The target is UPF0122 protein GX028_00690, from Clostridia: MQKPDIKPEHTEVCLWLDFYGQLLTDRTREVLELYYQEDMTLSEIAEELGISRQGVHDRIKQGTNNLGSYESKLKLVQRFIAQKELASGALKLLDENDIDSAREIISKLTDML

The starting design is an 81-residue minibinder: MLSRKFLEGKIERLEFFIGMVDEYEESLEAMLKALEKAEKSGGDNAEEIAEIREALALVRKLKEAYKDRIKELEEEIKKLQ

Backbone model:
Amino acid sequence: MQKPDIKPEHTEVCLWLDFYGQLLTDRTREVLELYYQEDMTLSEIAEELGISRQGVHDRIKQGTNNLGSYESKLKLVQRFIAQKELASGALKLLDENDIDSAREIISKLTDML
Amino acid sequence: MLSRKFLEGKIERLEFFIGMVDEYEESLEAMLKALEKAEKSGGDNAEEIAEIREALALVRKLKEAYKDRIKELEEEIKKLQ
Repeated sequence: MQKPDIKPEHTEVCLWLDFYGQLLTDRTREVLELYYQEDMTLSEIAEELGISRQGVHDRIKQGTNNLGSYESKLKLVQRFIAQKELASGALKLLDENDIDSAREIISKLTDML
Repeated sequence: MLSRKFLEGKIERLEFFIGMVDEYEESLEAMLKALEKAEKSGGDNAEEIAEIREALALVRKLKEAYKDRIKELEEEIKKLQ
């Protein structure tokens, strides 16, 4: 039974899968999508794909490790999150009529390339 | 999946990722060029250059994978017609 609070690592792997899933083999990506995006259990995935439960487990472990390695090298997810946070902050400052602070954040966002 | 709108949404997301990857690739290329120039002036940047080249190779591979997936999705959309 899963714990009631989801670890940040679960939602983080979902983002890794969005960005890097196309670098995985089709079968590994399929397994990870069923597990992380559809929240299927290992047994359900095994039945759906016609492979052993151990085979599902091994693909999830290996695929997740591969995704983490891609993010370690490229940090595209980290950059995306940082950009979103800056944009959200700028919008909040504009709603508060703090134009000078909003301009500073937008300038920082454009400097991030 | 048979929904056209769902498949088109996937394509839009991949196109967004391509845009991000394009910008990052340009950054890495500029950084590589600067480090290679500094190394000619007597710097020792070999490890950093190797890391950036590895990242560039991976970014380029990722961008091609996105483009290939878009082509697959476009073919799926044609089958719905």

The site is mostly helical. The target's Phe19, Tyr20, Leu23, Tyr70, Leu74, Leu76 and Phe80 offer a greasy surface, accompanied by the polar Asp18, Gln22, Lys73 and Arg79. The binder meets it with two helices. All structures and binding outcomes here are computational estimates, and none has been measured.

Each round starts from the best design so far. Substituted residues belong to the binder, and the residues they touch belong to the target.

## Round 1: F17I/K61A

The binder's Phe17, on helix 1, rests against the target's Asp18 and Phe19, while Lys61, on helix 2, meets Leu23. The model suggests that F17I/K61A leaves affinity far lower than before. Ile17 keeps only Phe19, and Ala61 hardly reaches Leu23, so lost packing at either position could be responsible.

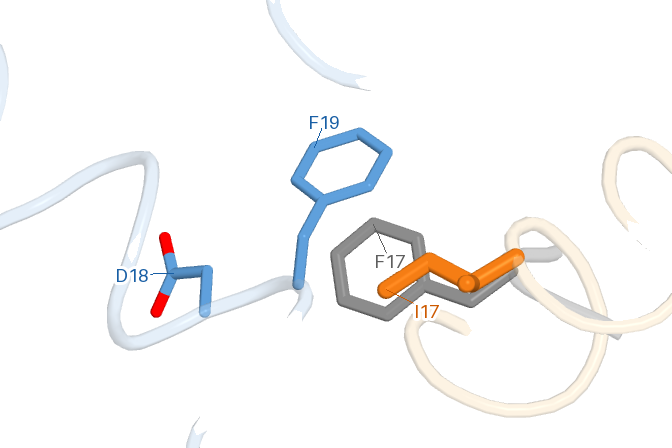
F17I beside the target's Asp18 and Phe19, with the old side chain gray, the new one orange and target residues blue. Dashes in these pictures mark polar contacts in a single prediction; the text goes by what most predictions agree on, which may be fewer bonds.

## Round 2: F17M/A55G

Phe17 changes again, now with Ala55, which grazes the target's Lys73 and Leu74. The variant is predicted to bind less strongly. Met17 retains both partners of the ring, so the contacts explain little, though glycine may destabilize helix 2.

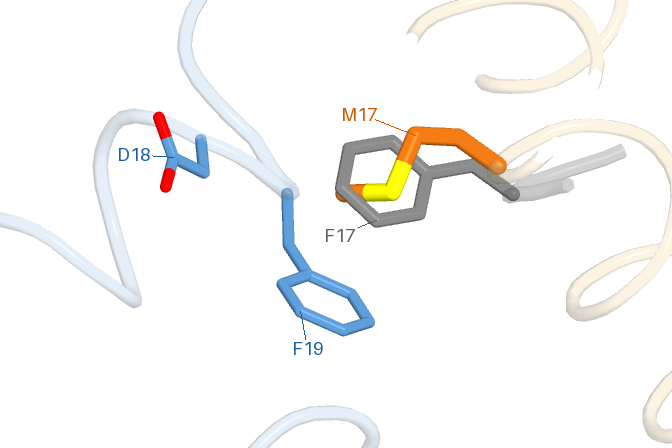
F17M beside the target's Asp18 and Phe19.

## Round 3: E23D/L58A/R69L

The binder's Glu23 brushes Leu113, its Leu58 nestles among Tyr70, Lys73 and Leu74, and its Arg69 meets Gln22. The computed verdict is strongly unfavorable, and no reliable bound arrangement emerges. Trimming the well-surrounded leucine is a plausible cause, but it is not tested alone.

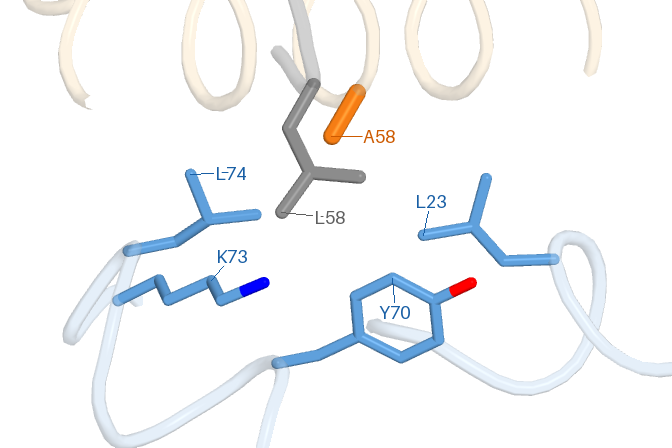
L58A among the target's Leu23, Tyr70, Lys73 and Leu74.

## Round 4: V21T/Y24K/Y66N

Val21 skims the target's Leu76. Tyr24 lies against Leu74, Leu76 and Arg79, and Tyr66 against Phe19 and Gln22. These tyrosines also hydrogen-bond to the backbones of Leu74 and Phe19, respectively. The variant is expected to associate more readily, and it becomes the best design so far.

Lys24 keeps the backbone bond and both leucines, as suits a hydrocarbon stem tipped with a hydrogen-bond donor. Thr21 stays peripheral, Asn66 only grazes Gln22, and the binder's Leu58 now reaches Leu23. The helices may seat better, though no single substitution can take the credit.

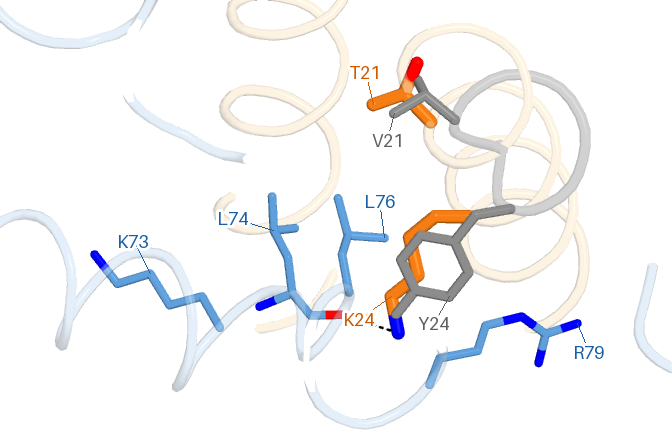
Y24K and V21T near the target's Lys73, Leu74, Leu76 and Arg79.

## Round 5: F17W/E23V/K24D

In the updated binder, Glu23 forms a salt bridge with Arg79, Phe17 still covers Asp18 and Phe19, and Lys24 holds Leu74 and Leu76. The modelled outcome is a large loss of binding, with no convincing placement on the target. Valine cannot form the bridge, aspartate cannot donate lysine's hydrogen bond, and tryptophan may be too bulky.

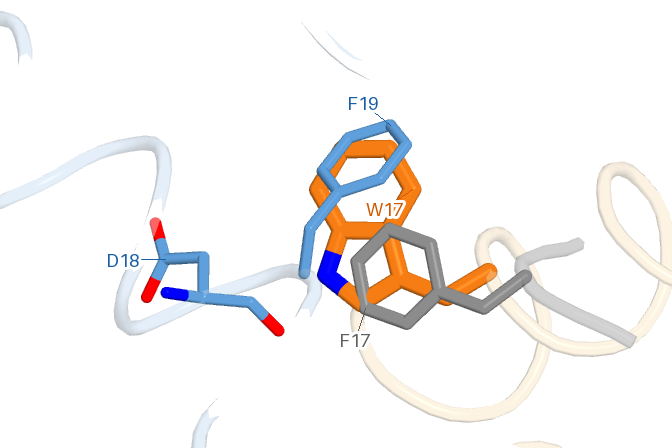
F17W beside the target's Asp18 and Phe19.

## Round 6: K24T/L58A/V59P

Lys24, Leu58 and Val59 all converge on the target's Leu74. Predicted affinity falls steeply, and the binding geometry becomes uncertain. Shorter side chains probably uncover this patch, while proline may disrupt helix 2.

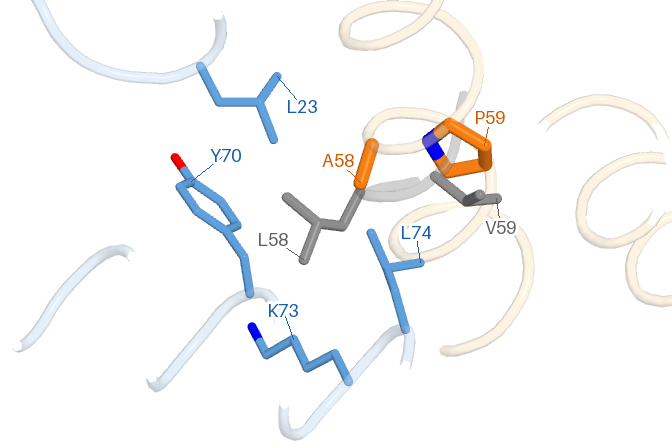
L58A and V59P near the target's Leu23, Tyr70, Lys73 and Leu74.

## Round 7: K24F/R69S

Lys24 bonds to the backbone of the target's Leu74, and Arg69 leans on Gln22. The model suggests that K24F/R69S leaves affinity much lower. Phe24 touches Leu74, Leu76 and Arg79, and Ser69 still meets Gln22. Unlike tyrosine or lysine, phenylalanine has no side-chain donor for the backbone bond, which may contribute to the loss.

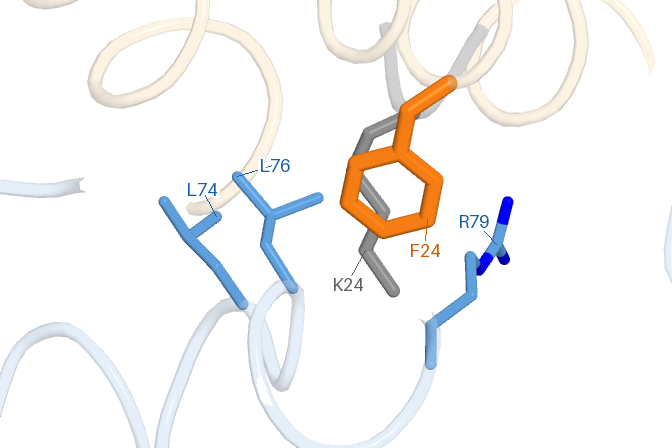
K24F beside the target's Leu74, Leu76 and Arg79.

## Round 8: R13K/M31L

Arg13 makes a salt bridge with the target's Asp18, while Met31 has no lasting partner on the target. The variant is predicted to bind about as strongly and is not carried forward. Lys13 preserves the bridge and Leu31 stays out of the interface, which probably explains the tie.

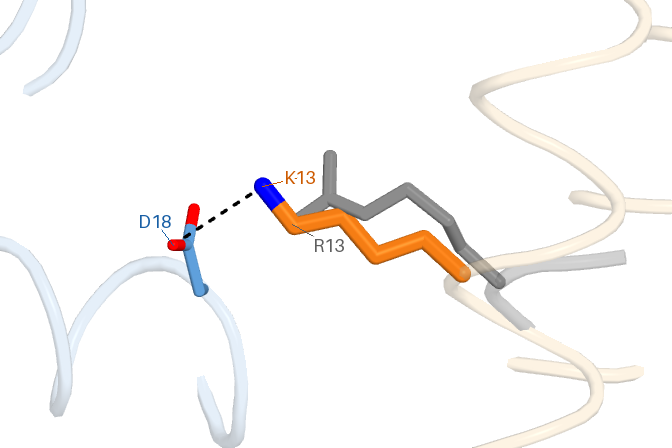
R13K beside the target's Asp18.

## Round 9: F17V/L62M

Phe17 covers the target's Asp18 and Phe19, and Leu62 sits against Tyr20 and Leu23. The computed call is neutral, so neither substitution is kept. Val17 loses Asp18, while the flexible Met62 adds Leu76. These effects may cancel, or both may simply be small.

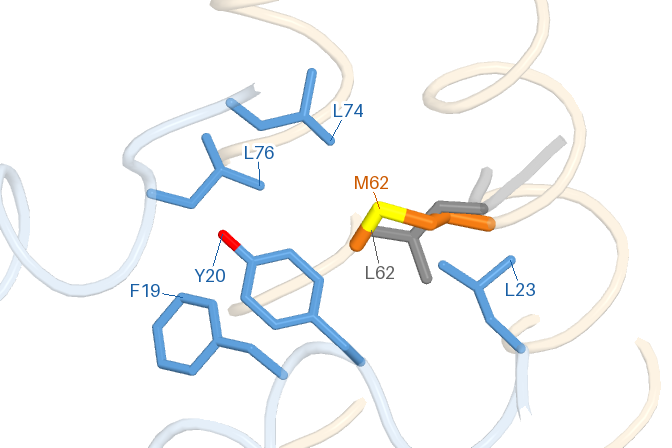
L62M among the target's Phe19, Tyr20, Leu23, Leu74 and Leu76.

## Round 10: F16H/L62Y

Phe16 meets the target's Phe80, and Leu62 again starts beside Tyr20 and Leu23. The predicted outcome is a large loss of binding. Tyr62 touches more of the target and bonds to Phe19's backbone, and Asn66 bonds to Gln22. However, His16 and Met20 both lose Phe80, and Lys24 loses Leu76 and its backbone bond. Gains on helix 2 apparently cannot offset a loosened helix 1.

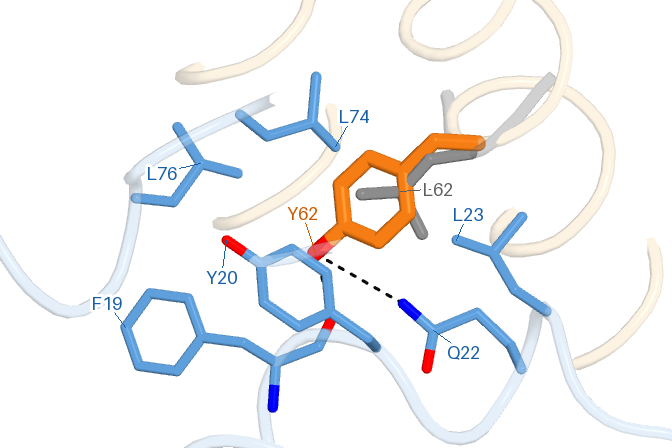
L62Y among the target's Phe19, Tyr20, Gln22, Leu23, Leu74 and Leu76.

## Round 11: M20I/A65Q

The binder's Met20 spans Phe19, Leu76, Arg79 and Phe80, while its Ala65 faces Gln22. The variant is expected to associate far less readily than the best design so far. Gln65 keeps its partner, but Ile20 loses Arg79 and Phe80, suggesting that a branched side chain lacks the reach needed here.

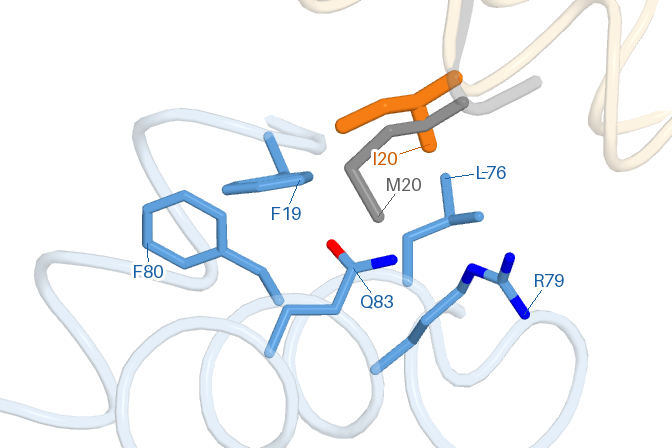
M20I among the target's Phe19, Leu76, Arg79, Phe80 and Gln83.

## Round 12: K24H/L62A

Lys24 engages the target's Leu74 and Leu76, and Leu62 covers Tyr20 and Leu23. Predicted affinity drops sharply. His24 lets go of Leu74, hydrogen bond included, and Ala62 loses Tyr20. These losses seem to outweigh a new bond from Asn66 to the backbone of the target's Phe19.

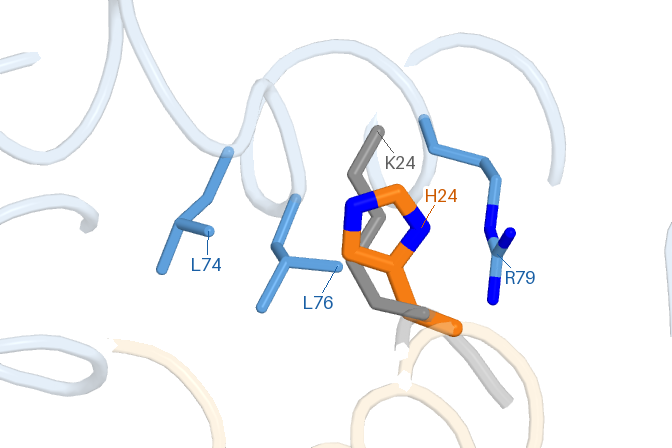
K24H beside the target's Leu74, Leu76 and Arg79.

## Round 13: R13Y/R69Y

Arg13 pairs with the target's Asp18, and Arg69 rests on Gln22. The model suggests that R13Y/R69Y leaves affinity about where it was, and the arginines stay. Each tyrosine keeps its predecessor's partner, but the salt bridge disappears, hinting that it is dispensable.

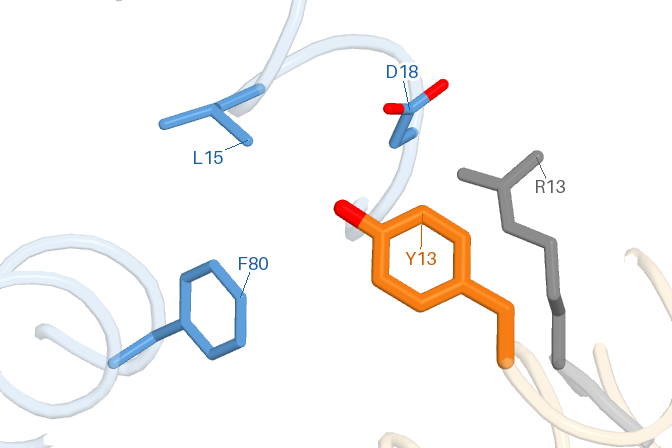
R13Y near the target's Leu15, Asp18 and Phe80.

## Round 14: F17R/L58Y

Phe17 lies over the target's Asp18 and Phe19, and Leu58 fits among Leu23, Tyr70, Lys73 and Leu74. The variant is predicted to bind far less strongly. Arg17 adds a salt bridge and a backbone bond with Asp18, yet Tyr58 loses Leu23 and the binder's Val59 loses Leu74. The larger ring may fit poorly, or arginine may be costly to strip of water.

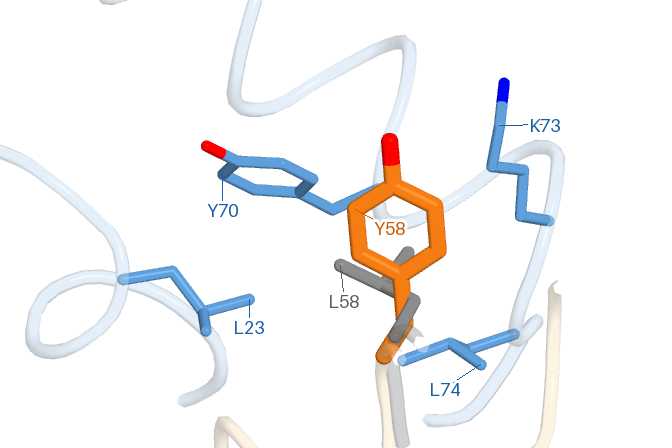
L58Y among the target's Leu23, Tyr70, Lys73 and Leu74.

## Round 15: F16E/K24M/V59H

Phe16 touches the target's Phe80, while Lys24 and Val59 share Leu74. The computed call is heavily unfavorable, and the binder cannot be placed with confidence. Likely liabilities include polar groups facing greasy partners and methionine's inability to donate a side-chain hydrogen bond.

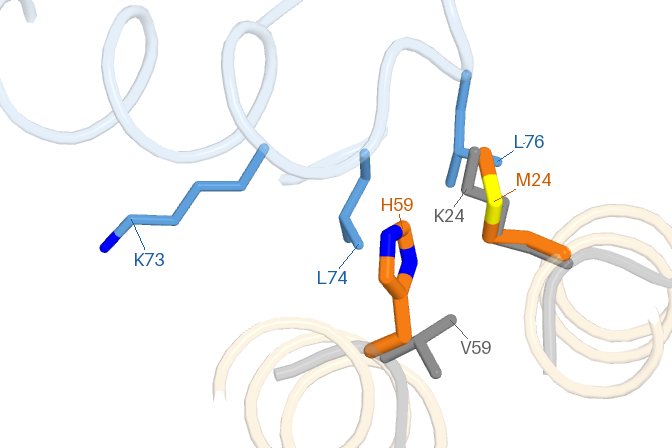
K24M and V59H laid onto the earlier design's pose, near the target's Lys73, Leu74 and Leu76.

## Round 16: F17N/L62D/A65M

Phe17, Leu62 and Ala65 line the target's stretch from Asp18 to Leu23. The modelled outcome is a large loss of binding, and the binder shifts position. Asn17 bonds to Asp18's backbone and Met65 retains Gln22, but Asp62 loses Tyr20. Placing a charge against this hydrophobic patch is probably expensive.

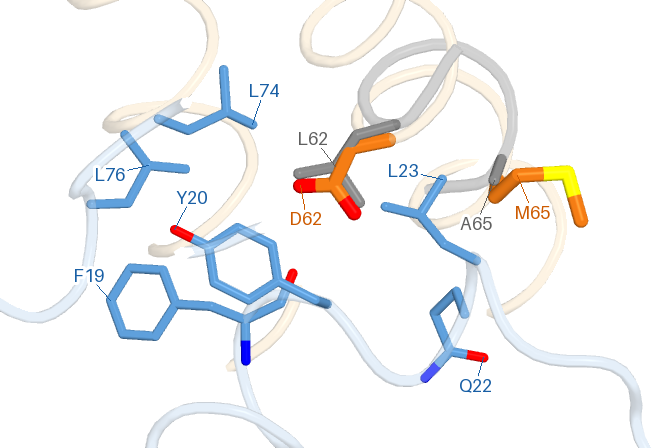
L62D and A65M near the target's Phe19, Tyr20, Gln22, Leu23, Leu74 and Leu76.

## Round 17: R13Q/V59A

Arg13 bridges to the target's Asp18, and Val59 presses against Leu74. Predicted affinity rises, and both substitutions are kept. Gln13 and Ala59 only graze their partners, so the contacts do not explain the gain.

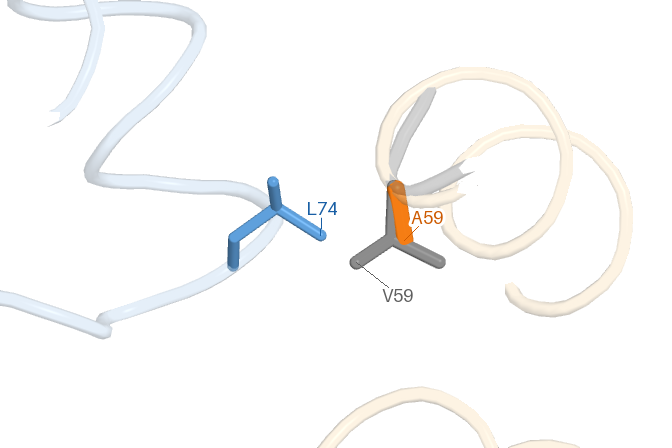
V59A beside the target's Leu74.

## What this target wants

The best design overall comes from round 17 and carries R13Q/V21T/Y24K/V59A/Y66N: MLSRKFLEGKIEQLEFFIGMTDEKEESLEAMLKALEKAEKSGGDNAEEIAEIREALALARKLKEANKDRIKELEEEIKKLQ

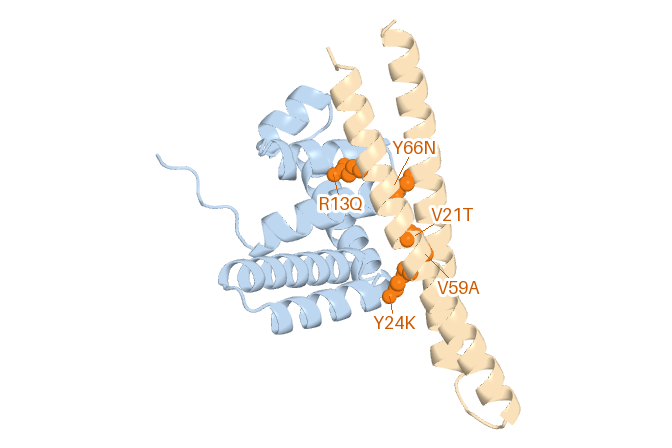
The final complex, with the target pale blue, the binder pale orange and side chains that differ from the start as orange spheres.

This design has a confidently modelled interface and is predicted to bind better than the start. Because substitutions always come in groups, lessons about single positions remain inferences.

On binder helix 1, the predictions favor Phe16 against the target's Phe80, a hydrophobic residue at 17 against Phe19, and a long, flexible Met20 spanning Phe19, Leu76, Arg79 and Phe80. Lys24 suits the surface around Leu74 and Leu76, although its backbone bond is absent from the final model and may not be essential.

On helix 2, they favor Leu58 among the target's Leu23, Tyr70, Lys73 and Leu74, and leucine or perhaps methionine at 62 against Tyr20 and Leu23. Around this core, the binder's Glu23 and Glu54 pair with Arg79 and Lys73, its Lys61 covers Leu23, and its Ala65 and Arg69 meet Gln22. The Asp18 salt bridge and the ring at binder position 66 appear optional.

The predictions disfavor designs that shrink binder positions 58 or 62 to alanine, enlarge them to tyrosine, put proline in helix 2, or place charges at 16, 17 or 62. Above all, they favor well-fitted hydrophobic side chains over extra polar bonds gained at the expense of that fit.